Q: What surface does the binder cover on this target, a copper amine oxidase-like N-terminal domain-containing protein from Bacillota?

A: It covers a set of strands rich in hydrophobic side chains, along with neighboring helical segments and loops that carry several acidic residues.

Q: The target sequence is: MKRVLPFVLCLILLCGCADDGKSQFLEFVNVVSSAENISFSAEVSAQYSDKTAQFTLGYEQTADGASISVIEPEMLRGIKANVMGKNLSLEYDGAMLDIGTLDDAELSPMSSLPLIVQAMRNGHLEISWVEDDMLAARIIPADDYVVTLWIDSSLTPRSAEISYKENTVVLVEISDWSVSM

The starting minibinder, 93 residues long, is: NNKEKGPVTKEDVELFLEMFKENKRLLKRLRKKGISPNIAELIEKGINRAEELFEYWLESGEIEARDELKGRLEVLHAVLYLYLYIVEDPGEE

Here is the predicted structure of the unmutated complex.
Amino acid sequence: MKRVLPFVLCLILLCGCADDGKSQFLEFVNVVSSAENISFSAEVSAQYSDKTAQFTLGYEQTADGASISVIEPEMLRGIKANVMGKNLSLEYDGAMLDIGTLDDAELSPMSSLPLIVQAMRNGHLEISWVEDDMLAARIIPADDYVVTLWIDSSLTPRSAEISYKENTVVLVEISDWSVSM
Amino acid sequence: NNKEKGPVTKEDVELFLEMFKENKRLLKRLRKKGISPNIAELIEKGINRAEELFEYWLESGEIEARDELKGRLEVLHAVLYLYLYIVEDPGEE
Repeated sequence: MKRVLPFVLCLILLCGCADDGKSQFLEFVNVVSSAENISFSAEVSAQYSDKTAQFTLGYEQTADGASISVIEPEMLRGIKANVMGKNLSLEYDGAMLDIGTLDDAELSPMSSLPLIVQAMRNGHLEISWVEDDMLAARIIPADDYVVTLWIDSSLTPRSAEISYKENTVVLVEISDWSVSM
Repeated sequence: NNKEKGPVTKEDVELFLEMFKENKRLLKRLRKKGISPNIAELIEKGINRAEELFEYWLESGEIEARDELKGRLEVLHAVLYLYLYIVEDPGEE
């Protein structure tokens, strides 16, 4: 079995060097960039220092902008983030707090979803590979940030990971993904 | 001259002062937990803008200013709880 193990390892390395998945990733980018409407649910794990915060968020984008709603935890339900152009605001009970622009805003659980969608549409692809029948893509959407995205064979994104200065800070599991024109 | 006005009541003034006090206390707690300085400054700027609106309302009595002030203080409170949830362990309340 030792001869088989080195041989299989070489085959894996050769497959990892192929241009596998890059054209499929560009197809995904075209789908997302052409979409007027995007919606999904997200389970978000945000790590700050030694602590992890869990959220269930709803994302909804139309031609007018994007809205990110807190679904869980219940004590935070009703908080929304709104993105219009590059402007980012927090909303509660109809009142708004302007928190700057997406380019200037510090990463938060609420701003992580617009950052991921921005990576899908306009991010610089660093590398792509195939992992467990998923297309994985490492994308640079902004300084010091890396988004790693896992996309299934139906061009549906299933999970994402945000790293800041080489440390993973946000994990996202995507469900109920929907795009339309 | 086209702004609707009403009395600046003691009850409303005391409510807003208590809301300011609570928001400033929560911001101090958030800073102690090591939240990003940029986030803390953004919230502090929001509080400072609300203070300017409070002073304007005290002089003008404009109902729209009162309603806007209440909304700003309420969203600041919600945002402070959001960030405290992020930085505090579940048992730290």

How does it sit, and how are its mutants judged?

A: The binder's third helix lies across the strands, while its second helix and the preceding loop reach target Ile99 and Glu106. Every structure is modelled, and every effect on binding comes from a computed interface score rather than an experiment. Each mutant is built on the current lead, the best design so far, and compared with it.

Q: What does lysine in place of Leu82 do in the binder's third helix?

A: Predicted affinity is far lower. Leu82 rests against target Phe55, whereas the mutant has no reliable modelled placement. A likely reason is the cost of burying a charge in a hydrophobic patch.

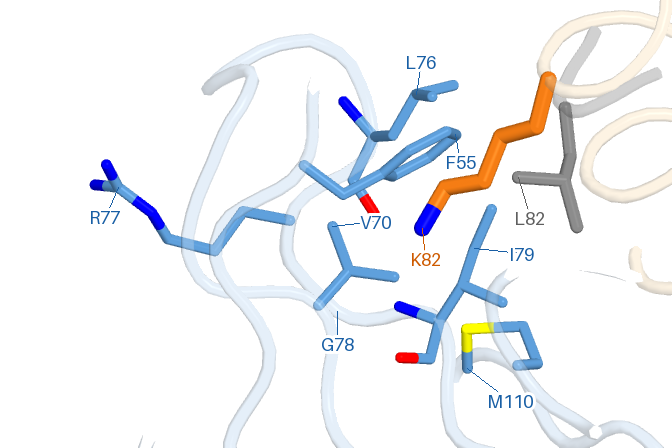
Lysine (orange) in place of binder Leu82 (gray), overlaid on the earlier pose, with target residues including Phe55, Leu76 and Ile79 in blue. In every panel, a dashed line is a polar contact in that particular model; the discussion ignores those that don't recur across predictions.

Q: And asparagine in place of Gly71, in the same helix?

A: That is far inferior by the score. Gly71 only grazes target Ala95, and with asparagine the binder's position becomes uncertain. There may be little room for a side chain, but so faint a contact does not establish the cause.

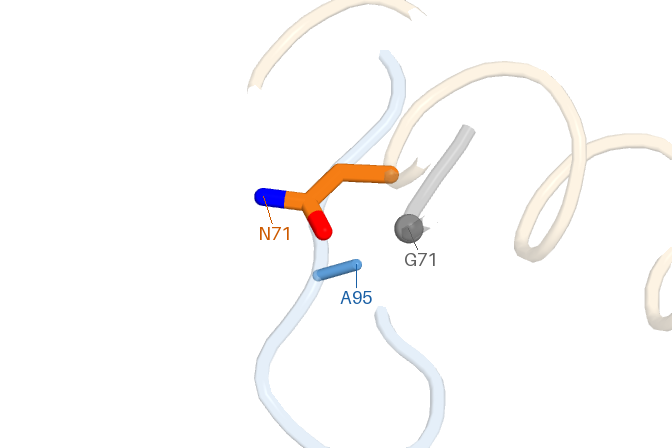
Asparagine in place of binder Gly71, with target Ala95.

Q: How about tyrosine in place of Val75, a turn further along?

A: Predicted affinity is much lower. Binder Val75 nestles among target Glu91, Tyr92 and Ala95, and no trustworthy arrangement emerges for the mutant. The ring is probably too bulky where the helix meets the strands.

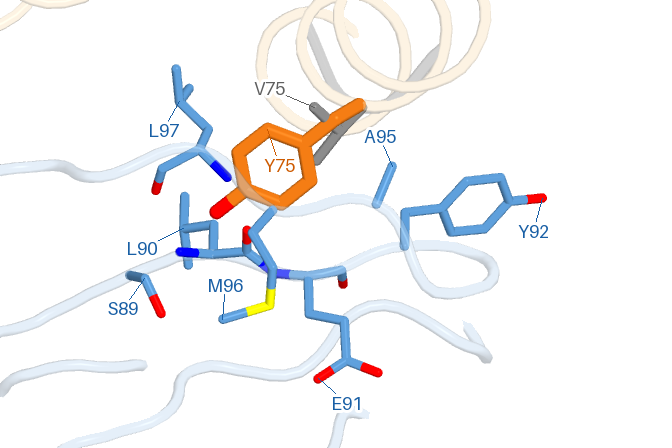
Tyrosine in place of binder Val75, overlaid on the earlier pose, with target Glu91, Tyr92 and Ala95.

Q: What happens with arginine in place of Tyr83, also in the third helix?

A: By the score, it is far inferior. Tyr83 makes only marginal contact with target Ser108, and the mutant cannot be placed with confidence, so the contacts explain little. The site may suit a ring better than a flexible, charged chain.

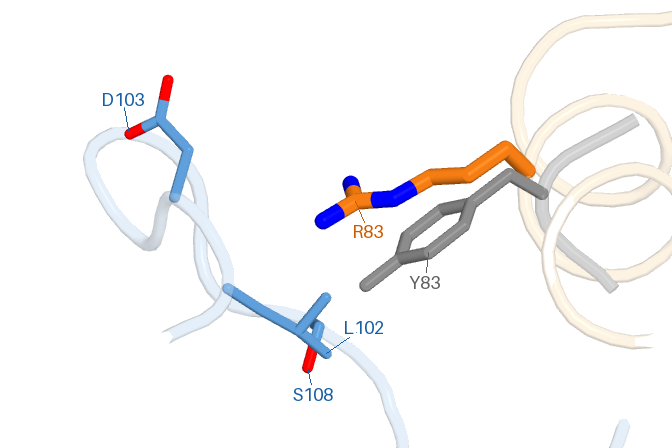
Arginine in place of binder Tyr83, with target Leu102, Asp103 and Ser108.

Q: And alanine in place of Val79, in that helix too?

A: Predicted affinity is far higher, and this mutant becomes the current lead. Valine presses against target Leu90 and Leu97, which alanine only brushes. Meanwhile, binder Val75 gains contact with target Met96, and binder Leu82 with target Leu90. The smaller side chain seems to let the helix settle so that its neighbors fit better.

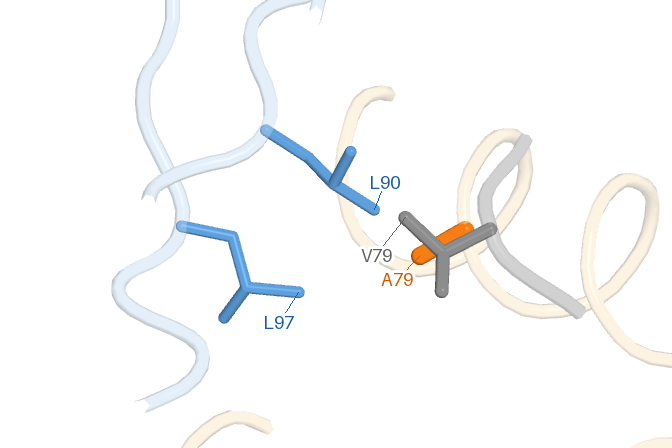
Alanine in place of binder Val79, with target Leu90 and Leu97.

Q: In the loop before the binder's second helix, what does asparagine in place of Ser36 do?

A: Predicted affinity is about the same, so serine stays. Both residues hydrogen-bond to target Glu106, although asparagine loses serine's packing against it. One small polar group apparently stands in for the other.

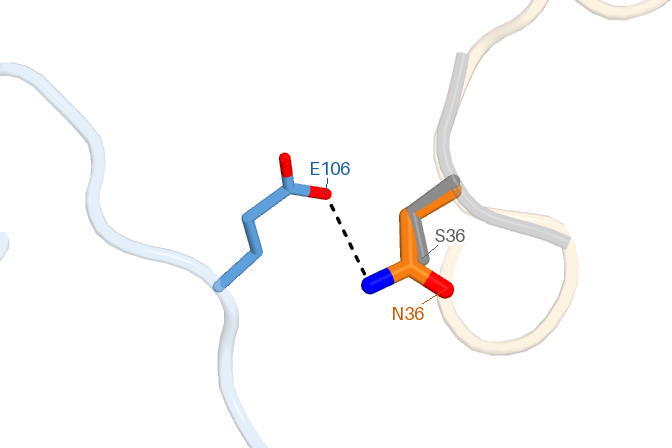
Asparagine in place of binder Ser36, with target Glu106.

Q: And phenylalanine in place of Ser36?

A: This mutant is superior by the score and becomes the current lead. The hydrogen bond to target Glu106 goes, but the ring lies against target Tyr48, Glu106 and Ser108. Binder Ile35 gains contact with Tyr48 as binder Gly34 and Val87 lose theirs, and binder Asn38 now hydrogen-bonds to Glu106 through both backbone and side chain. The broader packing and new bonds plausibly outweigh the losses.

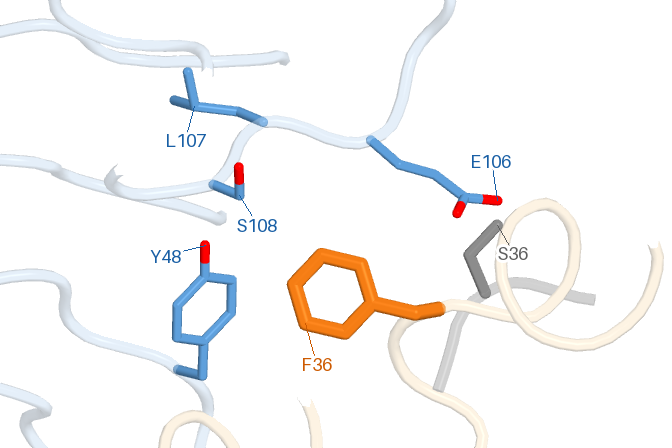
Phenylalanine in place of binder Ser36, with target Tyr48, Glu106, Leu107 and Ser108.

Q: Back in the third helix, what about glutamine in place of Ala79?

A: Predicted affinity is far lower, so alanine is kept. Where alanine skims target Leu90 and Leu97, glutamine presses on Leu90 and Ile99. Some contacts appear elsewhere, but binder Phe36 loses target Ser108, binder Ile39 loses target Ile99, and binder Asn38 loses its side-chain bond to target Glu106. Together with the valine result, this suggests that extra bulk here disturbs the wider fit, and burying an amide may add to the cost.

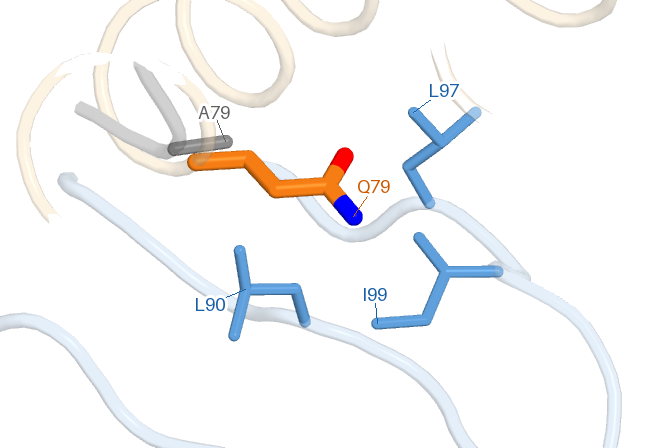
Glutamine in place of binder Ala79, with target Leu90, Leu97 and Ile99.

Q: How does phenylalanine in place of Tyr83 fare?

A: It is roughly level by the score, and tyrosine remains. Both rings lightly touch target Leu90 and Ser108, though the mutant loses contact with target Ile99 both here and at binder Ile39. The hydroxyl appears dispensable.

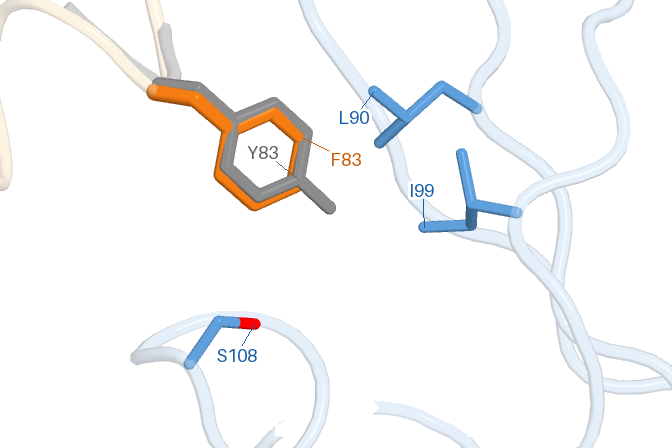
Phenylalanine in place of binder Tyr83, with target Leu90, Ile99 and Ser108.

Q: What about methionine in place of Asn38, early in the second helix?

A: That mutation leaves predicted affinity much lower. The backbone hydrogen bond and packing with target Glu106 survive, but the side-chain bond is gone. Binder Ile39 also loses target Ile99, and binder Ile86 loses target Ala53. This acidic loop probably favors a side chain that can donate a hydrogen bond.

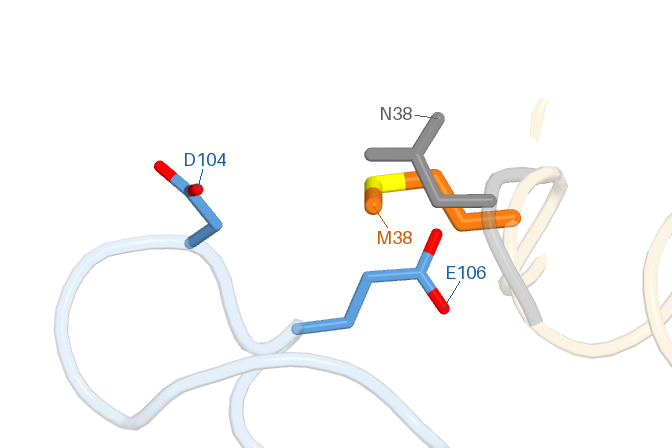
Methionine in place of binder Asn38, with target Asp104 and Glu106.

Q: What comes of histidine in place of Leu42 in the second helix, together with glutamine in place of Glu93 at the binder's tail?

A: Predicted affinity is higher, and both mutations enter the current lead. Leucine contacts target Ile99, while histidine spans Asp98, Ile99 and Gly100 and hydrogen-bonds to Asp98. Among other shifts, binder Asn38 trades its side-chain bond to target Glu106 for one to the backbone of target Asp104, and binder Tyr85 gains target Met75 but loses a bond to the backbone of target Gln54.

Binder residue 93 has no lasting target contact in either form, though removing a negative charge could help against an acidic surface. Neither mutation appears alone, so the credit cannot be divided.

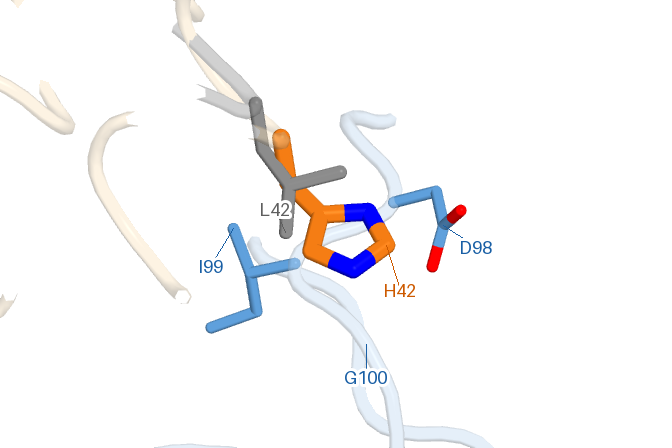
Histidine in place of binder Leu42, with target Asp98, Ile99 and Gly100.

Q: And tryptophan in place of Tyr85, near the end of the third helix?

A: The score hardly moves, so tyrosine stays. Either ring sits against target Phe55, Pro73, Met75 and Leu76. The patch seems to accept the larger ring without offering it new partners.

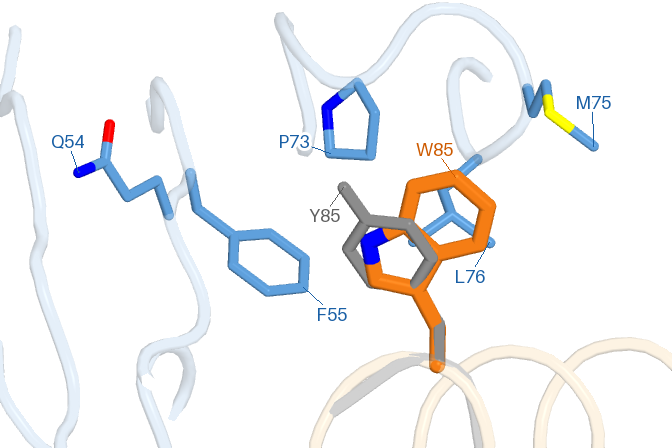
Tryptophan in place of binder Tyr85, with target Phe55, Pro73, Met75 and Leu76.

Q: What about tyrosine in place of Pro37 plus histidine in place of Asn38, where the second helix begins?

A: Predicted affinity is essentially unchanged, and neither is carried forward. Proline's packing against target Glu106 gives way to a hydrogen bond from tyrosine's backbone. Histidine keeps asparagine's contacts with Glu106, but its side chain bonds to that residue instead of the backbone of target Asp104. These exchanges may simply balance.

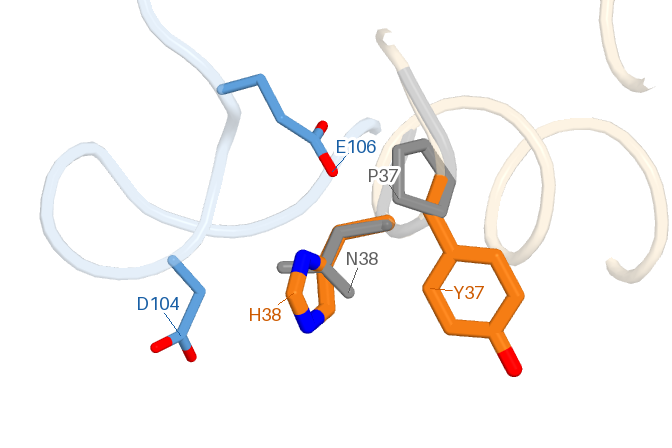
Tyrosine in place of binder Pro37 and histidine in place of binder Asn38, with target Asp104 and Glu106.

Q: How does the binder respond to tryptophan in place of Phe36 with lysine in place of Tyr83?

A: The pair is inferior by the score. Tryptophan keeps target Tyr48 and Glu106, loses Ser108 and hydrogen-bonds to the backbone of Leu107. Lysine gives up the packing that Tyr83 now makes with target Leu90 and only just reaches Ser108. Among other changes, binder His42 loses its bond to target Asp98. The arginine result makes lysine a suspect, but either mutation could be responsible.

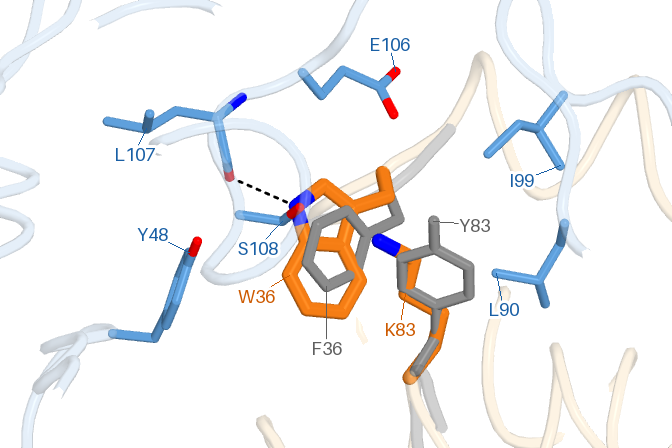
Tryptophan in place of binder Phe36 and lysine in place of binder Tyr83, with target Tyr48, Leu90, Glu106, Leu107 and Ser108.

Q: What does methionine in place of His42 do?

A: Predicted affinity holds about steady, and histidine is retained. Methionine covers the same target residues, Asp98, Ile99 and Gly100, without the hydrogen bond. That suggests the bond is not essential when a side chain spans this stretch.

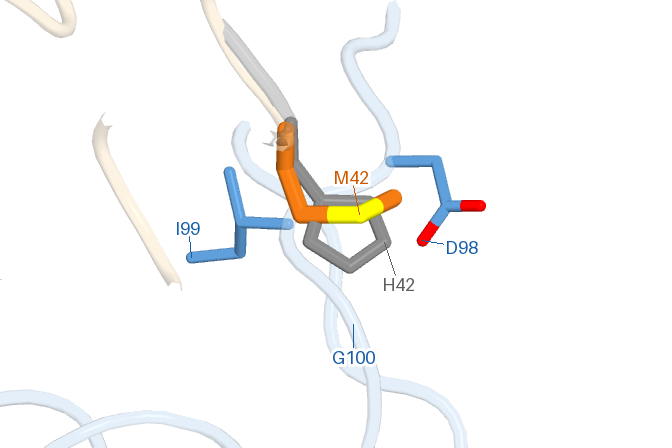
Methionine in place of binder His42, with target Asp98, Ile99 and Gly100.

Q: And lysine in place of Asn38?

A: It about matches the current lead by the score, so asparagine stays. A salt bridge with target Asp104 replaces the bond to that residue's backbone, and the contacts with target Glu106 persist. Binder Ile39 loses target Ala105 and binder His42 loses its bond to target Asp98, perhaps offsetting the new charge pair.

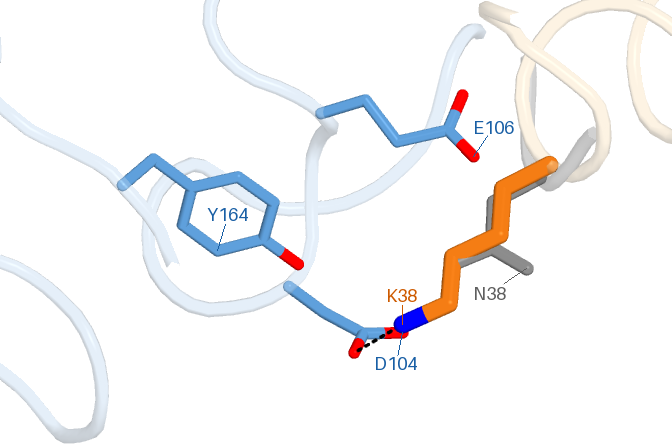
Lysine in place of binder Asn38, with target Asp104, Glu106 and Tyr164.

Q: Which design ranks highest overall?

A: It has phenylalanine in place of Ser36, histidine in place of Leu42, alanine in place of Val79 and glutamine in place of Glu93. Its predicted affinity is far higher than the starting design's, and its interface is modelled with confidence.

Its sequence is: NNKEKGPVTKEDVELFLEMFKENKRLLKRLRKKGIFPNIAEHIEKGINRAEELFEYWLESGEIEARDELKGRLEVLHAALYLYLYIVEDPGEQ

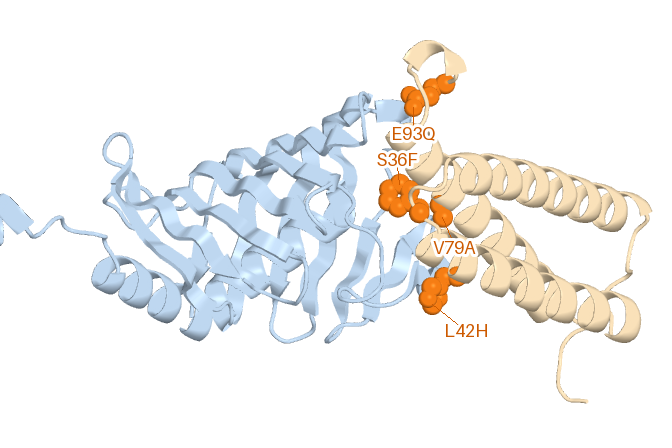
The whole final complex, with the target in pale blue, the binder in pale orange and the side chains that differ from the start as orange spheres.

Q: So what does this target want from a binder?

A: The predictions favor a closely fitting hydrophobic helix across the strands. On the binder, that means compact Val75, small Ala79 facing target Leu90 and Leu97, and Leu82 and Ile86 against target Phe55. Aromatic rings suit binder positions 83 and 85, with some freedom in the choice of ring.

Elsewhere on the binder, they favor phenylalanine at 36 against target Tyr48, and a hydrogen-bond donor at 38 for target Asp104 or Glu106. At 42, histidine and methionine serve about equally, both spanning target Asp98 to Gly100.

They argue against asparagine at binder position 71, a large ring at 75, extra bulk at 79, positive charge at 82 or 83, and a nonpolar side chain such as methionine at 38.